# Editing a nanobody against a Bacillus MerR-type protein

Target, an HTH merR-type domain-containing protein from Bacillus (possibly a single domain of it): MDSYKLTKSDVIKIFNTTKETLRFYEEKGLVQPKVGKNNYRLYGNEDLQRISQIFFCKDMGFSIEEIDLVINKRNIINNMNTRI

Starting binder, a nanobody (VHH) of 126 residues: QVQLVESGGGSVQAGGSLRLSCAASGNISSVFNLGWFRQAPGKEREGVAALNTYNGRTYYADSVKGRFTVSLDNAKNTVYLQMNSLKPEDTALYYCAAAQPYGSGLLKFPFLFAYWGQGTQVTVSA

A model of the two together, with the target as the first chain:
């Protein structure tokens, strides 16, 4: 995928979610978008991949704590290359 | 890495039906969504329908909802677009496309689809 910078509004539309949900993920350290001018969040390809993984795990029935473990151990998981 | 080949296009009169097929091959597990876009002459490519390959959820543009049905045959790795009650406005080149991101709103963002077929023409006469 090409490099791009998406707004919070774009991400809400892509994932059919809410600004409150994105704020919660940011506060939990699950998503760390760059902060642009006027405190706007800018989401790139890595951010979309993370959010995609979060929603996939939620749909599989994982708790937020289980998602945190999966996401924050990505370096280790790269070699497993398995998703439920 | 994912190859997509469309078929099933053709000409029909308004009110008719067509079924498009998209045979997918390669690393299919690397994408969450298979979908259909269309492009009419002089217009931008627009999302039509998509299906999530893991949970089977389907998504439709408002202009086709109730008339078009997207489905997947896992045994054949083939996505179908059943188009009923066709209108002249449905005339377009139809593309199969695939995207990695897991999201329901992807049809509005074609640039997120990394894989595309070459297209199959659908023509609906009045």
């Amino acid at each position: 995928m090409d490099s791009y910078k998406l707004t919070k509004s774009d991400v809400i539309k892509i994932f059919n979610t809410t600004k409150e949900t994105l704020r919660f993920y940011e506060e939990k350290g699950l998503v760390q978008p760059k902060v642009g001018k006027n405190n706007y969040r800018l989401y790139g390809n890595e951010d979309l991949q993370r959010i995609s993984q979060i929603f996939f795990c939620k749909d599989m029935g994982f708790s937020i704590e289980e998602i945190d473990l999966v996401i924050n151990k990505r370096n280790i998981i790269n070699n497993m290359n398995t998703r439920i | 890495q994912v190859q997509l080949v469309e078929s099933g296009g053709g000409s029909v009169q308004a009110g008719g039906s067509l079924r498009l097929s998209c045979a997918a091959s390669g690393n299919i597990s690397s994408v969450f969504n298979l979908g259909w876009f269309r492009q009419a002459p002089g217009k931008e490519r627009e999302g039509v329908a998509a299906l999530n390959t893991y949970n089977g959820r389907t998504y439709y543009a408002d202009s086709v909802k109730g008339r078009f049905t997207v489905s997947l045959d896992n045994a054949k790795n083939t996505v179908y677009l059943q188009m009923n009650s066709l209108k002249p406005e449905d005339t377009a080149l139809y593309y199969c496309a695939a995207a990695q991101p897991y999201g329901s709103g992807l049809l509005k963002f074609p640039f997120l689809f990394a894989y595309w077929g070459q297209g199959t023409q659908v023509t609906v006469s009045a």

The site is largely helical, and the starting nanobody meets it mainly through CDR3. In one patch, binder Y102 lies against target S52, F55, F56 and D59, while in CDR2, Y54 rests on target F56 and R57 forms a salt bridge with target D59. In the other, binder G105 makes a backbone hydrogen bond with target I14, and binder F109, F111 and L112 together cover target Y4, L6, K13 and I14.

All structures and outcomes described here are computed, not measured. Residues are numbered sequentially along each chain, with no antibody numbering scheme. Every edit is to the binder, and each candidate is built from and compared with the running best, initially the starting design.

## P101→Y + F111→R

This candidate outperforms the starting design in silico by a wide margin. Binder P101 only grazes target S52, whereas the tyrosine lies against target L48, Q49 and S52 and hydrogen-bonds to N45. At binder position 111, packing on target L6 gives way to light contact with D2 and Y4. Elsewhere, binder L106 settles onto target I14, while the R57 salt bridge and the contact of binder F109 with target K13 disappear.

The tyrosine's reach across the helix plausibly outweighs these losses, although the edits are not tested apart. Both are carried forward.

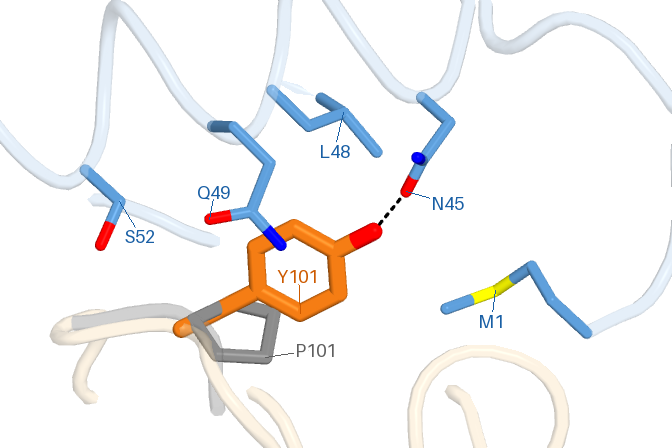
P101→Y is shown with the old side chain in gray, the new one in orange, and target residues, including N45, L48, Q49 and S52, in blue. Throughout, dashed lines are the polar contacts of just the one model drawn; some don't hold up in repeat predictions, and the text doesn't count them.

## Q100→L + S104→T

These two CDR3 edits are predicted to boost binding. Binder Q100 brushes target Q49 and S52, and the leucine brushes only S52. Threonine at 104 keeps the serine's backbone hydrogen bond with target I14. Such similar contacts do not explain the gain. Both edits join the running best.

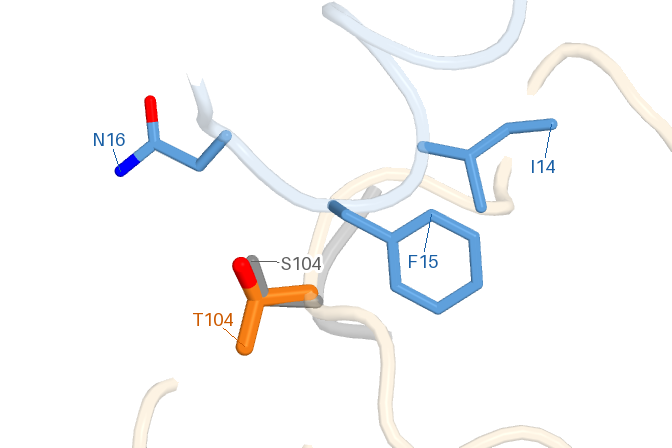
S104→T is shown beside target I14, F15 and N16.

## R57→Q + R111→I

Predicted binding is essentially unchanged. Binder R57, by now only skimming target N16, becomes a glutamine with no lasting contact. Binder R111 rests on target Y4 in the running best, and isoleucine does the same. Neither positive charge appears essential, but the edits are not kept.

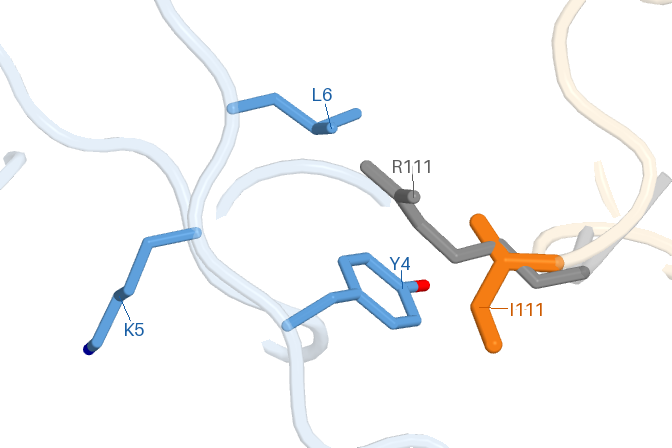
R111→I is shown near target Y4, K5 and L6.

## F32→I + G103→K + F109→Y

The result is a large predicted loss. In the running best, binder F32 in CDR1 leans on target F56, binder G103 passes close to target I14 and F15, and binder F109 covers target L6, D10 and I14. The candidate cannot be placed reliably on the target, so its contacts are unknown. A long, charged lysine may fit poorly beside two nonpolar residues, but any of the three edits could contribute, and all are dropped.

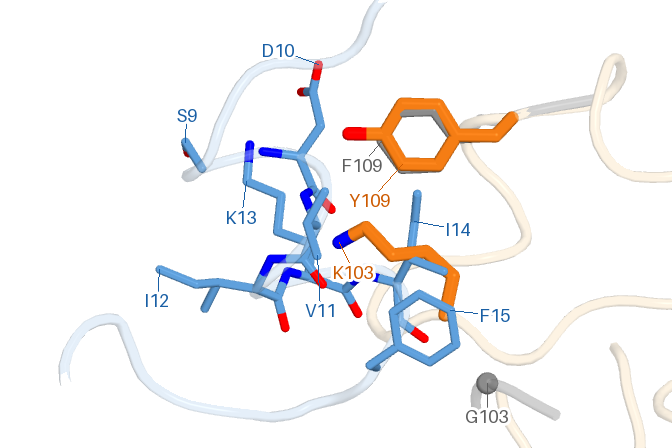
F109→Y and G103→K are superimposed on the running best's pose, near target D10, K13, I14 and F15.

## N55→I + L106→W

This pair is predicted to diminish binding sharply. Isoleucine gives up the faint contact of binder N55 with target D59. Tryptophan keeps the leucine's packing on target I14 and extends to F15. Touching more of the target is evidently not enough: the larger ring may strain CDR3, or a nonpolar residue may suit the neighborhood of the aspartate poorly. The running best stands.

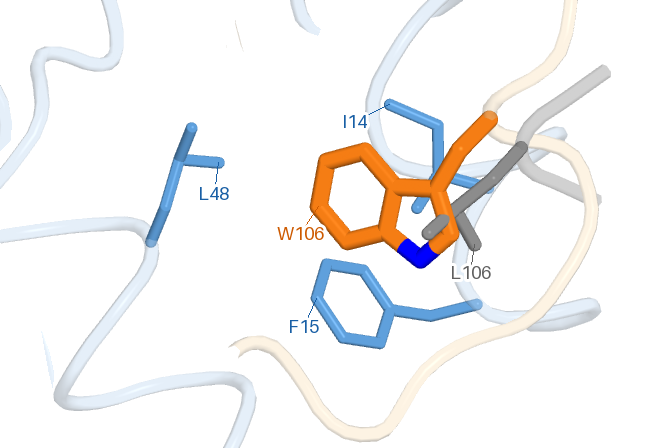
L106→W is shown with target I14, F15 and L48.

## Y54→H + G103→T

The predicted effect is strongly negative. Histidine stays on target F56, as the tyrosine does. Unlike the glycine, threonine presses against target I14 and F15 and hydrogen-bonds to the I14 backbone, and binder L112 gains contact with target L6. However, binder T104 loses its own backbone bond with target I14. A side chain at 103 may therefore disturb the loop's backbone pairing, though the histidine could also carry a cost. Neither edit is kept.

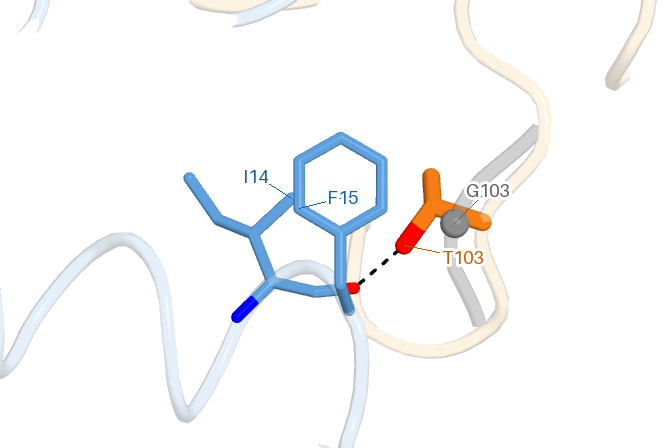
G103→T is shown next to target I14 and F15.

## L106→F + F109→W

The candidate underperforms the running best in silico and is set aside. Phenylalanine at 106 sits on target I14, like the leucine. Tryptophan at 109 retains target D10 and I14 but trades L6 for K13. Losing a nonpolar partner, or crowding two larger rings around one isoleucine, could account for the decline.

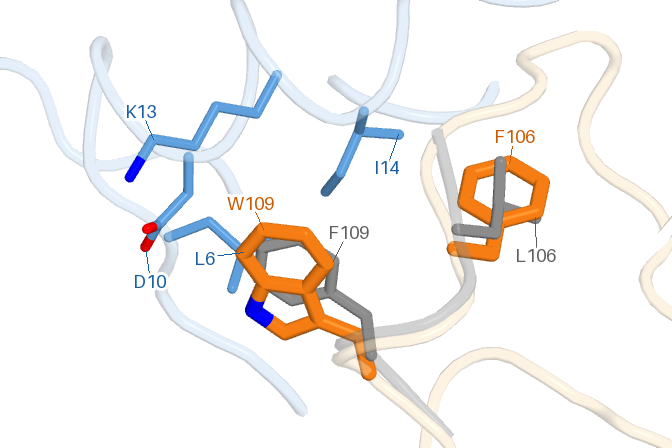
F109→W and L106→F are shown with target L6, D10, K13 and I14.

## Y101→I + Y102→H + T104→I

Together these edits bring a large predicted loss. Isoleucine at 101 keeps target L48 and S52 and adds F15, but loses Q49 and the hydrogen bond to N45. Histidine at 102 reproduces the tyrosine's contacts, including the hydrogen bond to target D59. Isoleucine at 104 preserves the backbone bond with target I14 and also meets N16. The missing bond to target N45 is one possible cause, but it is not isolated. All three edits are discarded.

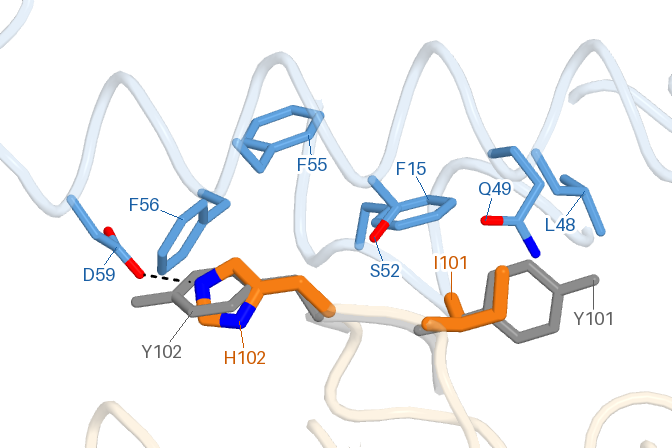
Y102→H and Y101→I are shown among target F15, L48, Q49, S52, F55, F56 and D59.

## Y54→S + L106→D

This candidate underperforms heavily in silico, and no dependable model of its complex emerges. In the running best, binder Y54 covers target F56 and binder L106 covers target I14. Serine is probably too small to replace the ring, and aspartate would put a charge against a hydrocarbon side chain, so both patches may suffer at once. The edits are not retained.

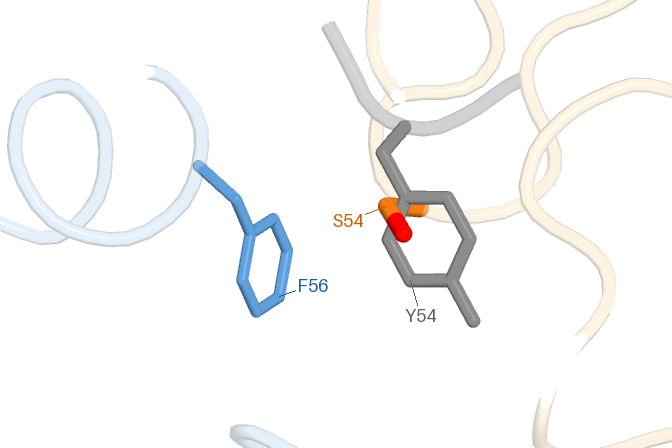
Y54→S is shown with target F56.

## Y102→F + F109→L

Although conservative, these edits are predicted to diminish binding greatly. Phenylalanine at 102 keeps the tyrosine's packing and its backbone bond to target S52, but has no hydroxyl to offer target D59. Leucine at 109 holds on to target I14 while losing L6 and D10. Each edit removes a specific interaction, and either or both may matter. The running best is unchanged.

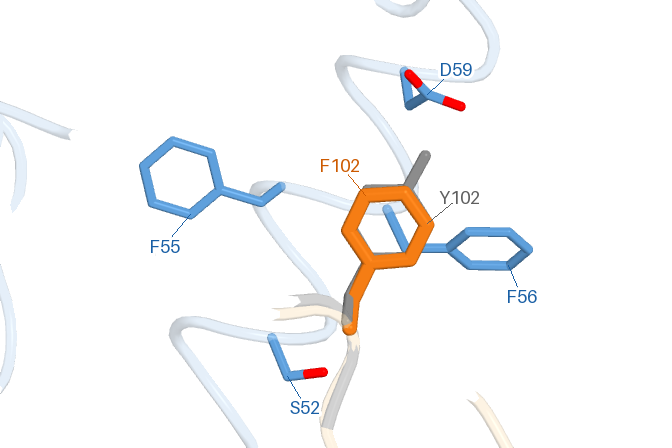
Y102→F is shown against target S52, F55, F56 and D59.

## T104→I + L106→F + F109→W

The predicted effect is markedly negative, and the candidate is dropped. As in the earlier L106→F + F109→W pair, binder F106 stays on target I14 and binder W109 exchanges target L6 for K13. The added isoleucine keeps the backbone bond with target I14 and lies against N16. Because the pair alone does less harm, T104→I appears to add a cost in this setting, perhaps by replacing a hydroxyl with nonpolar bulk beside the polar asparagine.

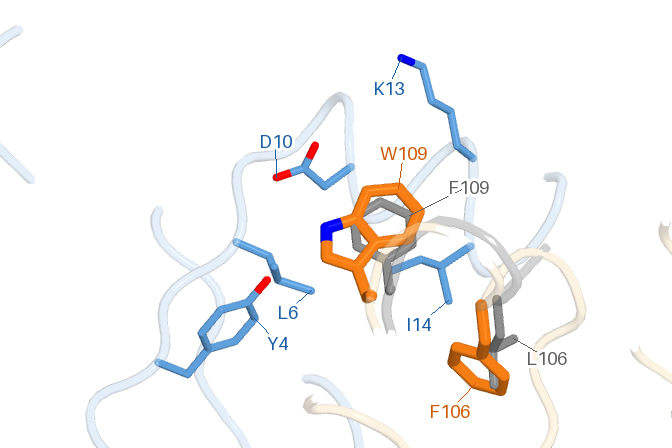
F109→W and L106→F are shown near target Y4, L6, D10, K13 and I14.

## L106→Y + R111→S + L112→V

A steep predicted loss follows these edits. Tyrosine at 106 still contacts target I14, but serine at 111 scarcely reaches Y4, the arginine's partner on the target. Valine at 112 replaces firm packing on target I14 with glancing contacts to Y4, L6, I14 and L48. Binder F109 picks up target K13. The two shorter side chains probably loosen this patch, although the ring at 106 may also contribute. None of the edits is kept.

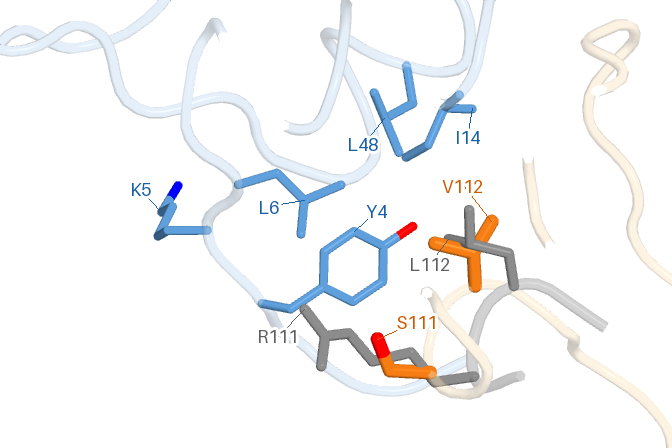
L112→V and R111→S are shown with target Y4, K5, L6, I14 and L48.

## Y101→S + T104→L

The candidate underperforms the running best by a wide margin in silico, and its placement on the target is uncertain. Serine is unlikely to span target N45, L48, Q49 and S52 as binder Y101 does. Whether leucine at 104 preserves the threonine's backbone bond with target I14 cannot be judged. Both edits are left behind.

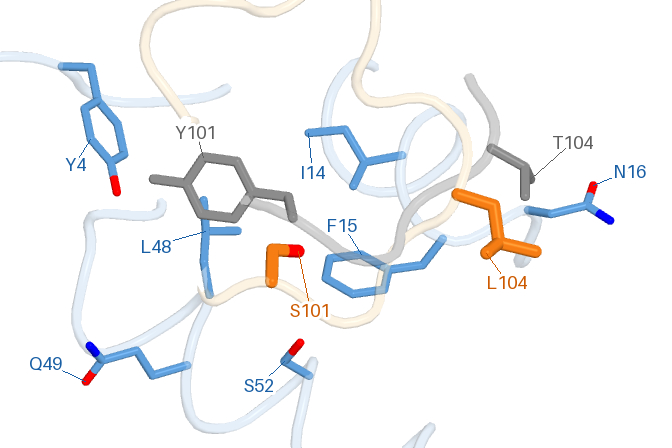
Y101→S and T104→L are shown with target residues including I14, N16, L48, Q49 and S52.

## F32→W + G103→F

These edits are predicted to diminish binding severely, and they yield no trustworthy bound structure. Binder F32 already reaches target F56, and binder G103 skims target I14 and F15 without a side chain. Extra bulk at either position may cause crowding, and replacing glycine also restricts the shapes the backbone can adopt. The running best stays.

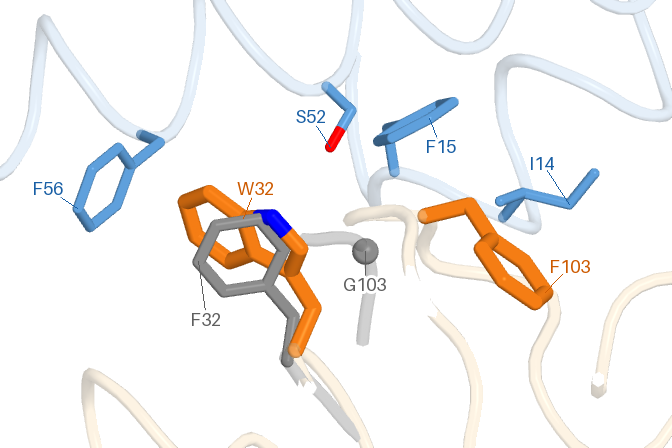
F32→W and G103→F are superimposed on the running best's pose, beside target I14, F15, S52 and F56.

## Y101→R + G105→E + R111→M

The outcome is a large predicted loss, with a complex too uncertain to read contacts from. The edits replace the binder tyrosine that bonds to target N45, the glycine that pairs with the backbone of target I14, and the arginine resting on target Y4. Isoleucine is tolerated at 111 in an earlier candidate, so the new charges at 101 and 105 seem the likelier causes. The candidate is not carried forward.

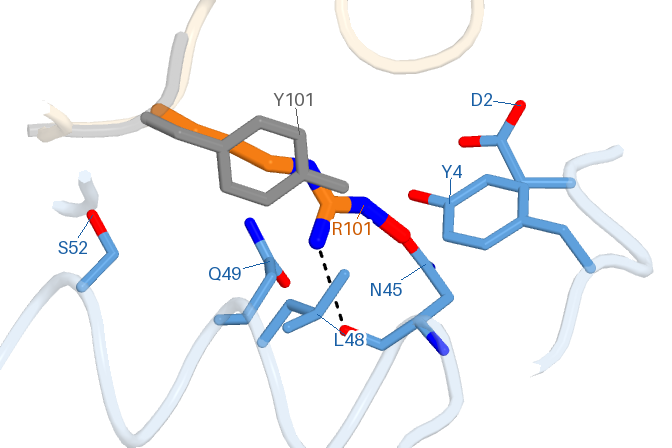
Y101→R is shown with target D2, Y4, N45, L48, Q49 and S52.

## Y102→F + G103→P

This pair has a strongly negative predicted effect, and the binder finds no well-defined position on the target. Phenylalanine cannot make the tyrosine's hydrogen bond to target D59, and proline would stiffen the loop where glycine passes target I14 and F15. Both explanations agree with earlier candidates, but neither is tested alone. The edits are discarded.

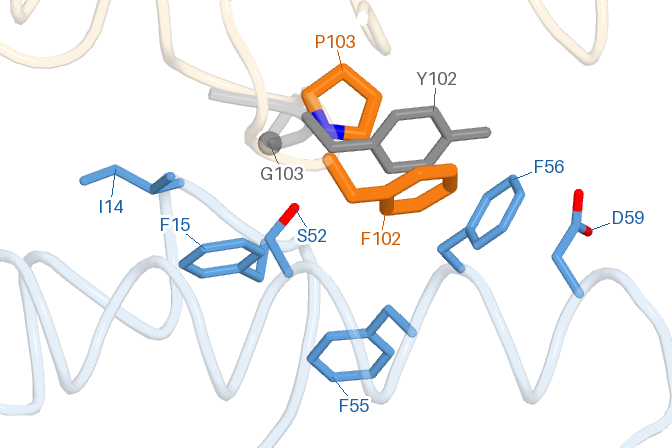
Y102→F and G103→P are shown near target I14, F15, S52, F55, F56 and D59.

## F32→Y + L34→M + K108→E

These three edits give a predicted gain. Tyrosine at 32 keeps the ring on target F56 and adds a hydrogen bond to target N79. Binder K108 has no stable partner, whereas glutamate forms a salt bridge with target K13. Binder position 34 makes no lasting target contact as either leucine or methionine. In CDR2, Y54 now also meets target T82 and R83, and binder N55 hydrogen-bonds to target D59.

Adding polar interactions while preserving the packing is a plausible source of the gain, though no single edit can be credited. All three are kept.

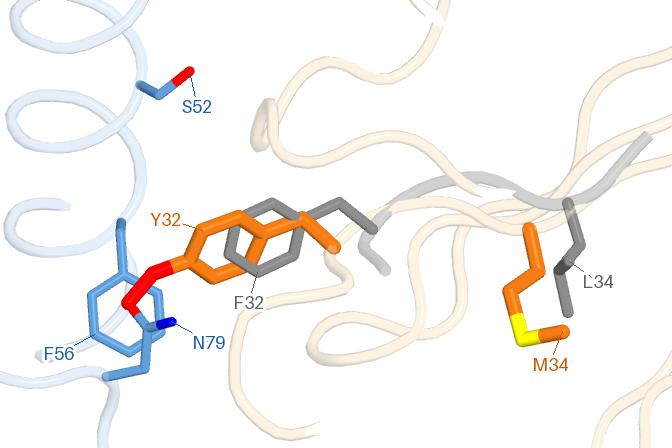
F32→Y and L34→M are shown with target S52, F56 and N79.

## P101→Y + F111→R + Q100→L + S104→T + F32→Y + L34→M + K108→E

The overall best design carries these seven edits. It far outperforms the starting design in silico, and its interface is modelled with confidence.

Final sequence: QVQLVESGGGSVQAGGSLRLSCAASGNISSVYNMGWFRQAPGKEREGVAALNTYNGRTYYADSVKGRFTVSLDNAKNTVYLQMNSLKPEDTALYYCAAALYYGTGLLEFPRLFAYWGQGTQVTVSA

CDR3 still spans both original patches. The binder also engages a loop at the end of the target chain: besides the contacts of Y32 and Y54, binder I28, T53 and framework N74 meet target R83, and binder N74 hydrogen-bonds to the backbone of target I84.

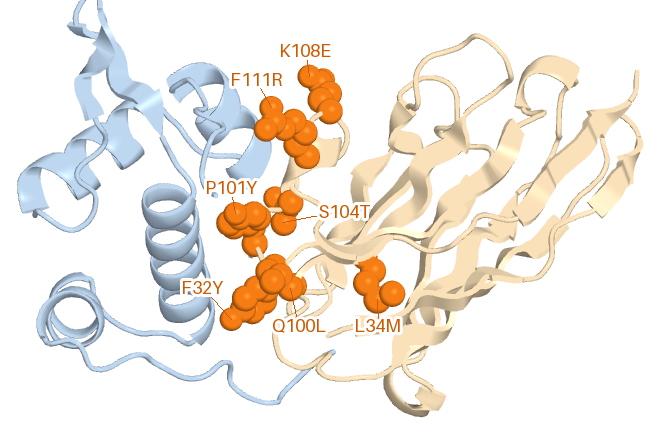
The whole final complex is shown with the target in pale blue, the binder in pale orange, and side chains that differ from the start as orange spheres.

## What this target wants from a binder

Along the target's helical surface from N45 to D59, the predictions favor aromatic side chains, particularly those that both pack and hydrogen-bond. Binder Y101 covers target L48 and Q49 while bonding to N45. Binder Y102 covers target S52, F55 and F56 while bonding to D59. Binder Y32 and Y54 share target F56, with the former also bonding to target N79.

Around target I14, they favor a closely fitted loop: glycine at binder 103, backbone hydrogen bonds from T104 and G105, and nonpolar packing from L106, F109 and L112. An acidic residue at binder 108 complements target K13. Binder positions 57 and 111 appear to allow some variation.

The predictions disfavor candidates that replace either loop glycine, put a ring or a charge at 106, place a larger nonpolar residue at 104, change the ring at 109, shorten 112, or give up the tyrosines at 54, 101 or 102. Because edits come in groups, these preferences are inferences. Overall, the predictions favor keeping the nonpolar fit and backbone pairing intact while adding matched polar partners around them.